# Side-chain swaps in a minibinder against a VHS domain-containing protein

The target, a VHS domain-containing protein from Cucujiformia: MGLFGTSNDVVIADEVERATNENNVDDAWDQIIAVCDKAGKAAEEAKSYLRAIVKRLYNADPHIAIQAVTLLDACVKNSGRLFHVEVASREFENDFLKLQSKAHATVSKKLREALKRWAENEFKSDQQLNLIPSLYTKLKNSGVDFSSEMVS

The starting binder, 66 residues long: SKEELKEDLKRRAEEALKTGEYSEVFSDMAKFLEKYAGIDAYKEAKDLGGDFREMIRELMRLLDEV

Co-folded model of the target and the binder:
């Protein structure tokens, strides 16, 4: 850190909090796109952005946590391989599992839907990223329902 | 001119589709559409499922209508 710098982790947390703010009426796409551009730039930044997003997933306010799912999914879709490497980690796997029991039912359902898409698309066929398809398979084999429901 | 700015934005949008760096051109396209057509670009793109490539393409389509 230089004499004039602010901690990069503080700046990242603030950006993620604005993108997932309780006062956002609609998804804050201008802020979401800016986060995704930055989260794909370097491994250290990808790790810091992912941690900040996961912190918002744990928020008790489902409006905040739902926006965090949107932001995470947007980064998976748009930020590229450096971000995917951080998602395909033991740390994220542990948080995902914890959120299945701790999060609001809507949030945990949206996370499961995202995991299925990730395993079938962005993380398919890359051995380095195999933790995500493996997590999906483990949960399916344990009886977790990933079928698309026509209701709600 | 408006036409020159529109052509510049389309060129930058095509470059963003190659590089994957979307934020700056998206913001500038949104400003253009608001200024010259009163279009809220973020509202127009909101149901494209967070796929920035599709969102950029939709804004390029809207530029052609201005």
């Amino acid at each position: 850190m230089g004499l004039f710098g602010t901690s990069n982790d503080v700046v990242i947390a603030d950006e993620v909090e604005r993108a997932t703010n309780e006062n956002n009426v609609d998804d804050a796409w201008d802020q979401i796109i800016a986060v995704c551009d930055k989260a794909g730039k370097a491994a250290e930044e990808a790790k810091s952005y992912l941690r900040a997003i996961v912190k918002r997933l744990y928020n008790a306010d489902p409006h905040i946590a739902i926006q965090a799912v949107t932001l995470l999914d947007a980064c998976v879709k748009n930020s590229g391989r450096l971000f995917h490497v951080e998602v395909a980690s033991r740390e994220f796997e542990n948080d995902f599992l914890k959120l299945q029991s701790k999060a609001h039912a809507t949030v945990s359902k949206k996370l499961r839907e995202a995991l299925k898409r990730w395993a079938e698309n962005e993380f398919k066929s890359d051995q380095q990223l195999n933790l995500i398809p493996s997590l999906y398979t483990k949960l399916k084999n344990s009886g977790v329902d990933f079928s698309s429901e026509m209701v709600s | 001119s408006k036409e020159e700015l529109k052509e510049d934005l389309k060129r930058r949008a095509e470059e963003a589709l190659k590089t994957g760096e979307y934020s700056e051109v998206f913001s500038d396209m949104a400003k253009f559409l608001e200024k010259y057509a009163g279009i809220d670009a973020y509202k127009e793109a909101k149901d494209l499922g967070g796929d920035f490539r599709e969102m950029i393409r939709e804004l390029m389509r809207l530029l052609d209508e201005v």

The site lay on target helices. Binder Phe52 rested against target Trp29, Ile33, Cys36 and Asn78, while binder Tyr42 lay on Trp29 and Asp30, Phe26 on Ile33, and Ser23 on Ile33 and Ala34. The binder's backbone hydrogen-bonded to target Asp37 through Tyr22 and Ser23, to Lys77 through Gly49, and to Asn78 through Gly50 and Phe52. Binder Glu21 formed a salt bridge with target Lys41.

All structures and binding effects described here were computed, and none was measured. Each mutant was made from and compared with the reference, the best design up to that point. Every swap was in the binder.

## 1. Positions 23 and 52

Swapping serine 23 to leucine and phenylalanine 52 to histidine gave much lower predicted affinity. The mutant had no reliable binding pose. Leucine may have crowded target Ile33 and Ala34, or polar histidine may have suited Phe52's largely hydrophobic niche poorly.

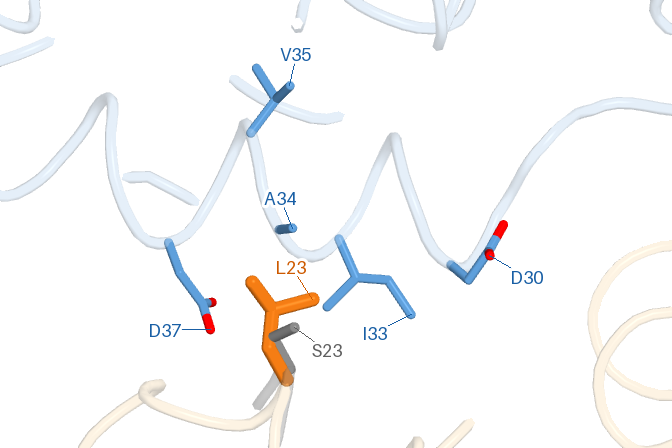
Serine 23 to leucine, overlaid on the earlier design's pose, with the old side chain gray, the new one orange and target residues including Ile33, Ala34 and Asp37 blue. Here and below, any dashes link polar atoms that lie close in one sampled model; the text goes by what most predictions agree on, which may be fewer bonds.

## 2. Positions 21 and 22

With glutamate 21 to methionine and tyrosine 22 to methionine, predicted affinity was about the same, and the reference stayed. Met21 traded the salt bridge for packing against target Asp37 and Lys41. Met22 kept the backbone bond to Asp37, and binder Ser23 added a hydrogen bond there, so gains may have offset losses.

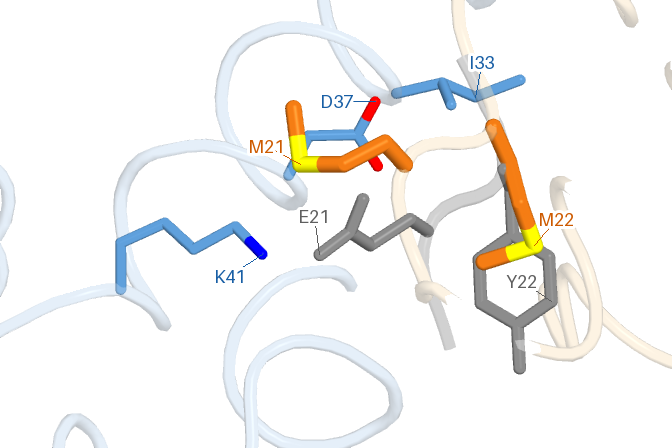
Glutamate 21 and tyrosine 22 to methionine, near target Asp37 and Lys41.

## 3. Position 22

Tyrosine 22 to lysine left predicted affinity essentially unchanged and was not kept. Lys22 retained the backbone bond to target Asp37 and added a salt bridge, while binder Ser23 again gained a hydrogen bond. Pairing charges may have earned little because both had to give up contact with water.

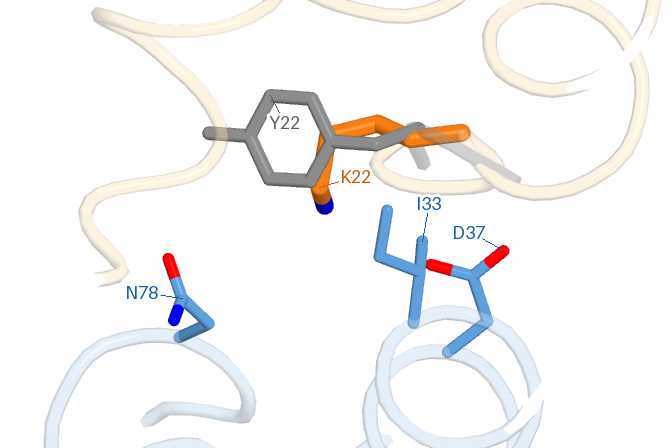
Tyrosine 22 to lysine, near target Ile33, Asp37 and Asn78.

## 4. Positions 22 and 23

Predicted affinity was lower after tyrosine 22 to glycine and serine 23 to glycine. No dependable pose emerged. Adjacent glycines could have loosened the part of helix 2 that presented its backbone to target Asp37, besides removing Ser23's packing.

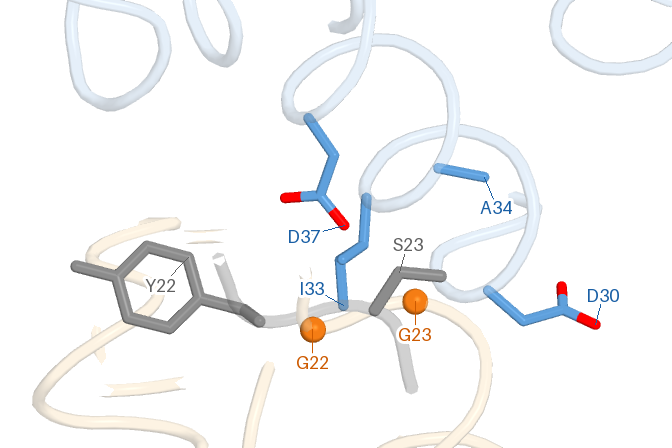
Tyrosine 22 and serine 23 to glycine, with target Ile33, Ala34 and Asp37.

## 5. Positions 50 and 52

Glycine 50 to glutamate, together with phenylalanine 52 to tyrosine, lowered predicted affinity sharply. Both original residues had made backbone bonds to target Asn78, but this mutant could not be placed with confidence. The loop may have needed glycine's freedom to turn, or the niche may have lacked room for a hydroxyl.

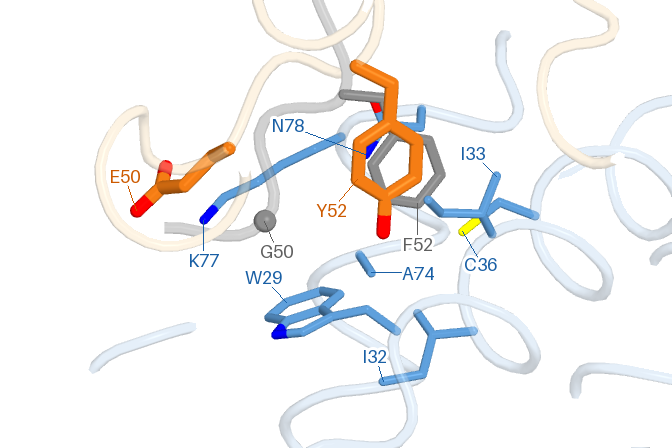
Glycine 50 to glutamate and phenylalanine 52 to tyrosine, with target Trp29, Cys36, Lys77 and Asn78.

## 6. Positions 21 and 52

The mutant with glutamate 21 to asparagine and phenylalanine 52 to methionine had lower predicted affinity. Asn21 lost the bridge to target Lys41 and only brushed Asp37. Met52 kept Phe52's contacts except that with target Trp29. Either loss could have outweighed the hydrogen bond that binder Ser23 gained to Asp37.

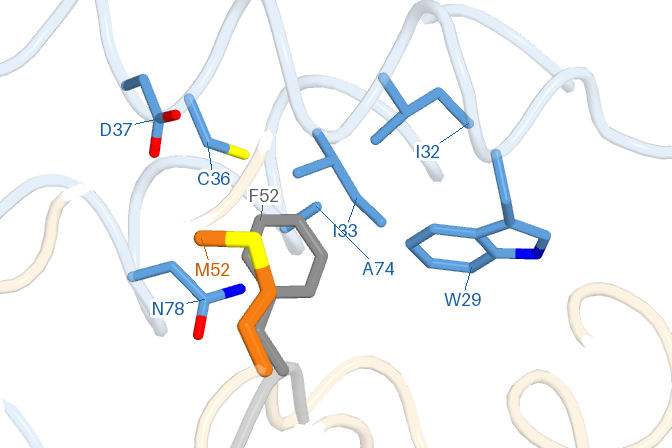
Phenylalanine 52 to methionine, among target Trp29, Ile33, Cys36 and Asn78.

## 7. Position 46

Lysine 46 to alanine raised predicted affinity, and this mutant became the reference. Lys46, in helix 3, had made no lasting target contact, whereas Ala46 grazed target Trp29. So light a touch explained little, though a short, helix-favoring side chain may have let the helix settle beside the indole ring.

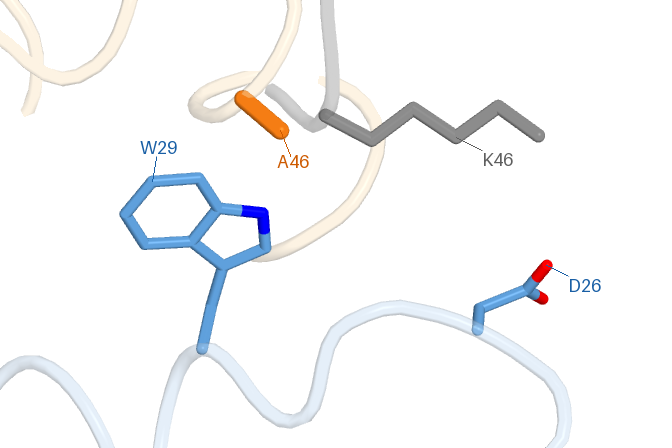
Lysine 46 to alanine, near target Asp26 and Trp29.

## 8. Positions 50 and 52

Much lower predicted affinity followed glycine 50 to leucine and phenylalanine 52 to threonine. The pose was too uncertain for contacts to be assigned. Small, polar threonine probably could not fill the space between target Trp29 and Cys36, and leucine may have strained the loop beside target Asn78.

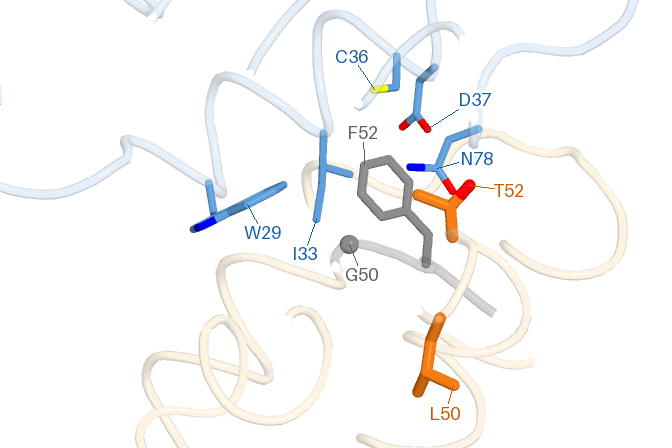
Glycine 50 to leucine and phenylalanine 52 to threonine, with target Trp29, Ile33, Cys36 and Asn78.

## 9. Position 52

Phenylalanine 52 to tryptophan, on its own, made predicted affinity much lower. No trustworthy pose remained. Since tryptophan was also aromatic and largely hydrophobic, the likely problem was fitting its larger ring system among target Trp29, Ile33, Cys36 and Asn78.

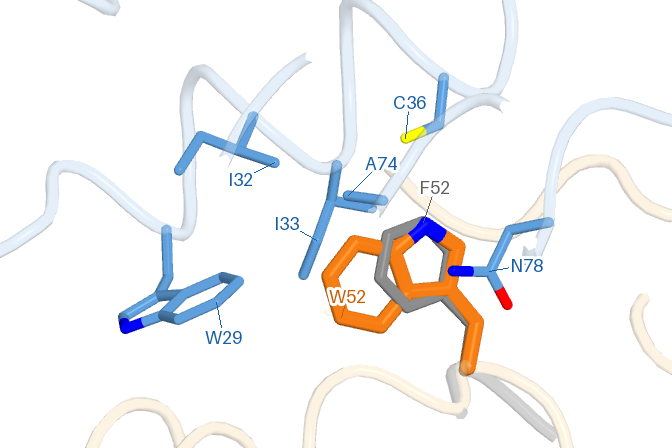
Phenylalanine 52 to tryptophan, among target Trp29, Ile33, Cys36 and Asn78.

## 10. Positions 21 and 53

For glutamate 21 to leucine plus arginine 53 to glutamine, predicted affinity was higher, and both swaps entered the reference. By this stage Glu21 had only skimmed target Asp37 and Lys41. Leu21 packed against Asp37 and removed a negative charge from beside it, a plausible benefit. Neither residue at 53 held a target contact, but that swap's share could not be separated.

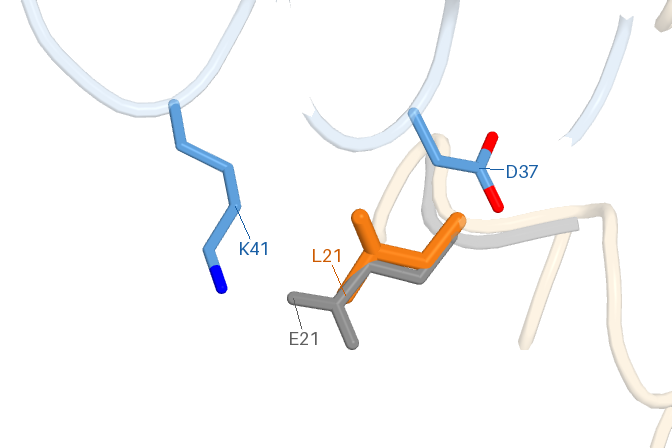
Glutamate 21 to leucine, beside target Asp37 and Lys41.

## 11. Positions 22 and 42

Combining tyrosine 22 to lysine with tyrosine 42 to methionine lowered predicted affinity. Lys22 kept its backbone bond to target Asp37, and Met42 still lay on target Trp29 and Asp30. Binder Phe26 also reached that pair, and Ser23 gained a hydrogen bond to Asp37. Lys22 had been neutral in an earlier background, so losing Tyr42 was the likelier cause.

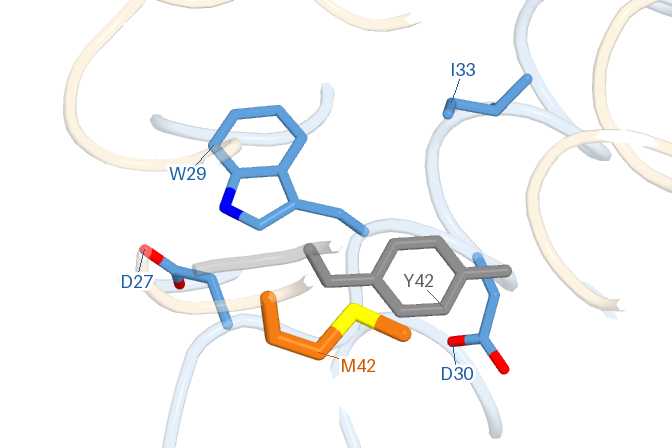
Tyrosine 42 to methionine, near target Trp29, Asp30 and Ile33.

## 12. Positions 42 and 52

Tyrosine 42 to phenylalanine and phenylalanine 52 to leucine produced a mutant with lower predicted affinity. Phe42 kept its neighbors, target Trp29 and Asp30. Leu52, like Met52 before it, retained target Ile33, Cys36 and Asn78 but lost Trp29, suggesting that the phenyl ring provided the reach.

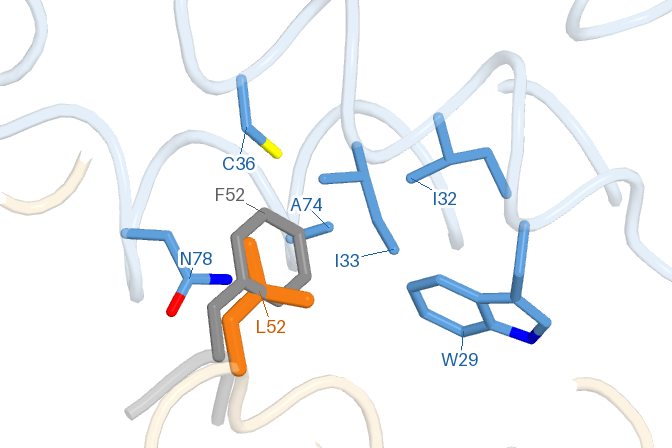
Phenylalanine 52 to leucine, among target Trp29, Ile33, Cys36 and Asn78.

## 13. Position 42

When tyrosine 42 to phenylalanine was made alone, predicted affinity was lower. Packing against target Trp29 and Asp30 persisted, so the contacts did not explain the drop. The missing hydroxyl may have suited the polar surroundings of Asp30, although the reference showed no steady hydrogen bond from it.

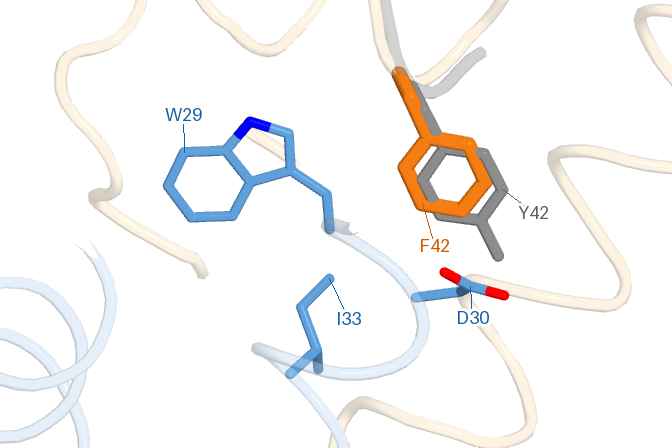
Tyrosine 42 to phenylalanine, beside target Trp29, Asp30 and Ile33.

## 14. Positions 5 and 41

Leucine 5 to isoleucine with alanine 41 to valine brought predicted affinity down. Neither position, in helices 1 and 3, engaged the target before or after, and binder Ala45 actually gained packing on target Trp29. The cost may have been internal, since β-branched side chains generally suit helices less well.

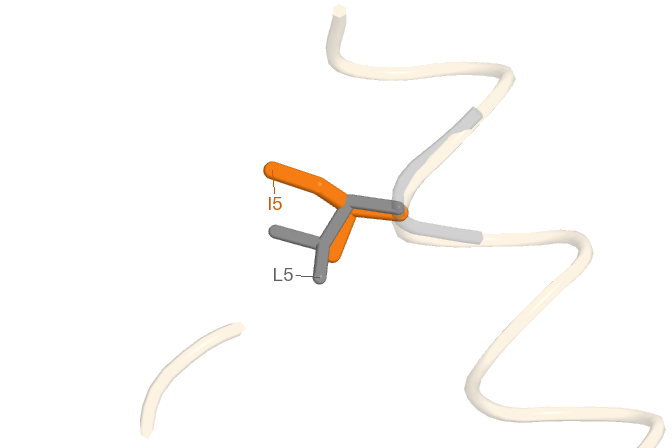
Leucine 5 to isoleucine, with no target residue close enough to draw.

## 15. Positions 21 and 50

After leucine 21 to isoleucine and glycine 50 to leucine, predicted affinity was far lower. Ile21 kept only faint contact with target Asp37, Leu50 lost the backbone bond to target Asn78, and binder Phe52 came away from target Trp29. New hydrogen bonds from binder Ser23 to Asp37 and Tyr42 to Asp30 did not compensate. A reshaped loop at 50 was a plausible cause, though neither swap was isolated.

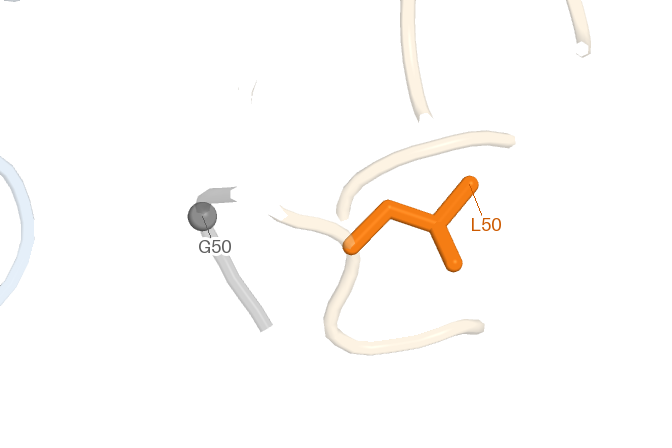
Glycine 50 to leucine, with the old binder overlaid on the new pose and no target residue near enough to show.

## 16. Positions 26 and 30

Phenylalanine 26 to alanine and alanine 30 to serine gave much higher predicted affinity, and both were carried into the reference. Ala26 hardly reached target Ile33, where Phe26 had packed, and position 30 stayed out of contact. However, binder Tyr42 now packed on Ile33, and Ala45 and Ala46 on target Trp29. Removing the bulky ring from helix 2 may have let helix 3 seat more closely, though Ser30 could also have contributed.

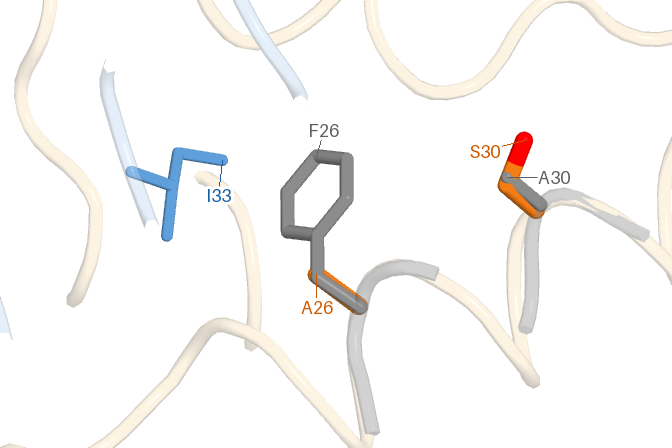
Phenylalanine 26 to alanine and alanine 30 to serine, with target Ile33.

## 17. Position 42

In this background, tyrosine 42 to phenylalanine made predicted affinity much lower. Both rings packed on target Trp29, Asp30 and Ile33, so the contacts again offered no explanation. The hydroxyl was the only chemical difference, and it apparently mattered more in the repacked interface.

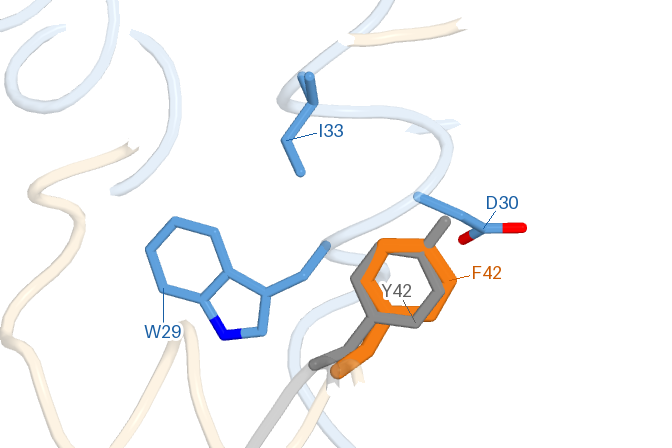
Tyrosine 42 to phenylalanine, against target Trp29, Asp30 and Ile33.

## 18. Positions 20 and 46

Predicted affinity fell steeply with glycine 20 to lysine and alanine 46 to tyrosine. Loop position 20 still only grazed target Asp37. Tyr46 packed on target Trp29, but binder Ala45 lost that contact, as if the ring had propped the helix away. Replacing the loop glycine may also have hurt. Hydrogen bonds gained from binder Ser23 to Asp37, and from Ser27 and Tyr42 to target Asp30, were no remedy.

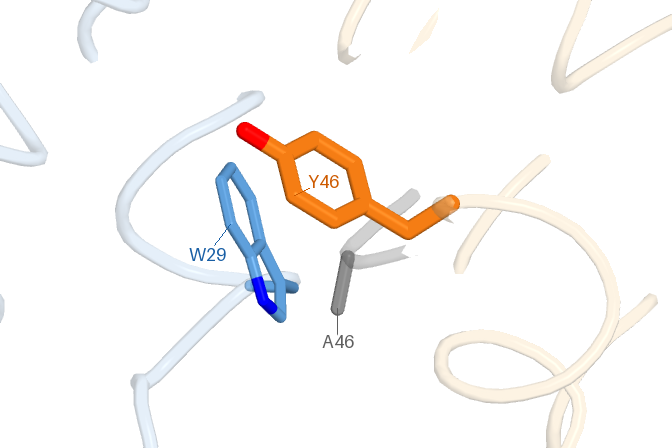
Alanine 46 to tyrosine, beside target Trp29.

## 19. Positions 42 and 45

Tyrosine 42 to phenylalanine paired with alanine 45 to methionine had far lower predicted affinity. Phe42 kept tyrosine's contacts, but Met45 and binder Ala46 both lost target Trp29, and binder Met55 lost target Ile33. Methionine may have disturbed the close fit, yet Phe42 alone had already caused a large drop.

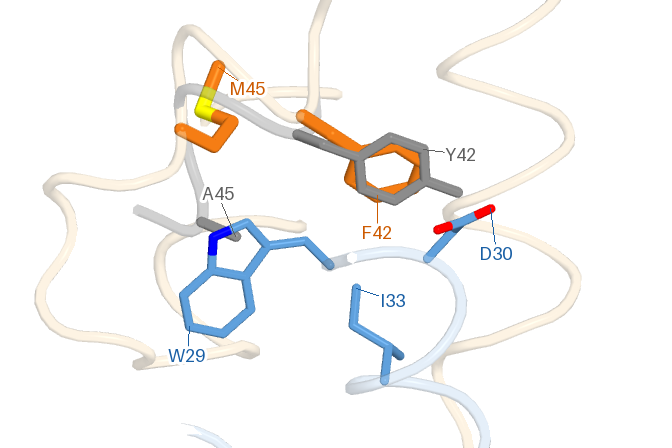
Tyrosine 42 to phenylalanine and alanine 45 to methionine, with target Trp29, Asp30 and Ile33.

## The final design

The best design overall was mutant 16: SKEELKEDLKRRAEEALKTGLYSEVASDMSKFLEKYAGIDAYKEAADLGGDFQEMIRELMRLLDEV

It carried lysine 46 to alanine, glutamate 21 to leucine, arginine 53 to glutamine, phenylalanine 26 to alanine and alanine 30 to serine. Its interface was modelled with confidence, and its predicted affinity was much higher than that of the starting binder.

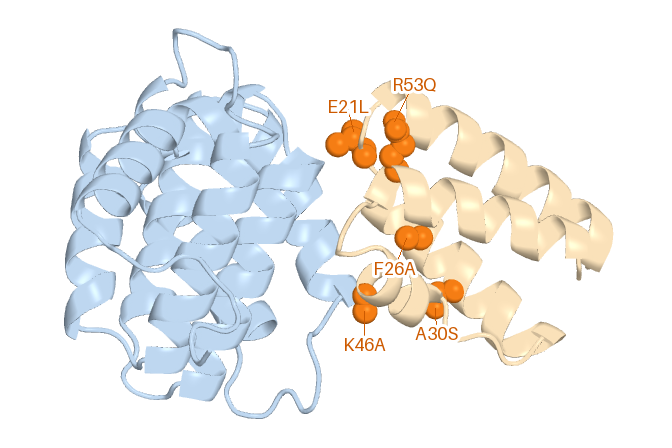
The final complex, with the target pale blue, the binder pale orange and side chains that differ from the start as orange spheres.

## What the predictions favored for this target

The predictions favored close hydrophobic packing around target Trp29 and Ile33, carried by binder Phe52 and Tyr42 and supported by Ala45, Ala46 and Met55. Position 52 appeared to need phenylalanine's size and shape: every mutant that replaced it had lower predicted affinity, although only tryptophan was tested alone. Position 42 needed tyrosine, hydroxyl included. Alanine suited position 46 and, on less direct evidence, 45 and 26.

Around this core, the favored designs kept backbone hydrogen bonds from binder Tyr22 and Ser23 to target Asp37, and from Gly50 and Phe52 to target Asn78. Leucine fitted position 21, and position 22 tolerated methionine or lysine.

The predictions argued against replacing Gly50, putting glycines at both 22 and 23, and adding bulk beside target Trp29, though these came from paired swaps. Extra salt bridges and hydrogen bonds were a poor guide, as they repeatedly appeared in mutants whose predicted affinity was unchanged or lower.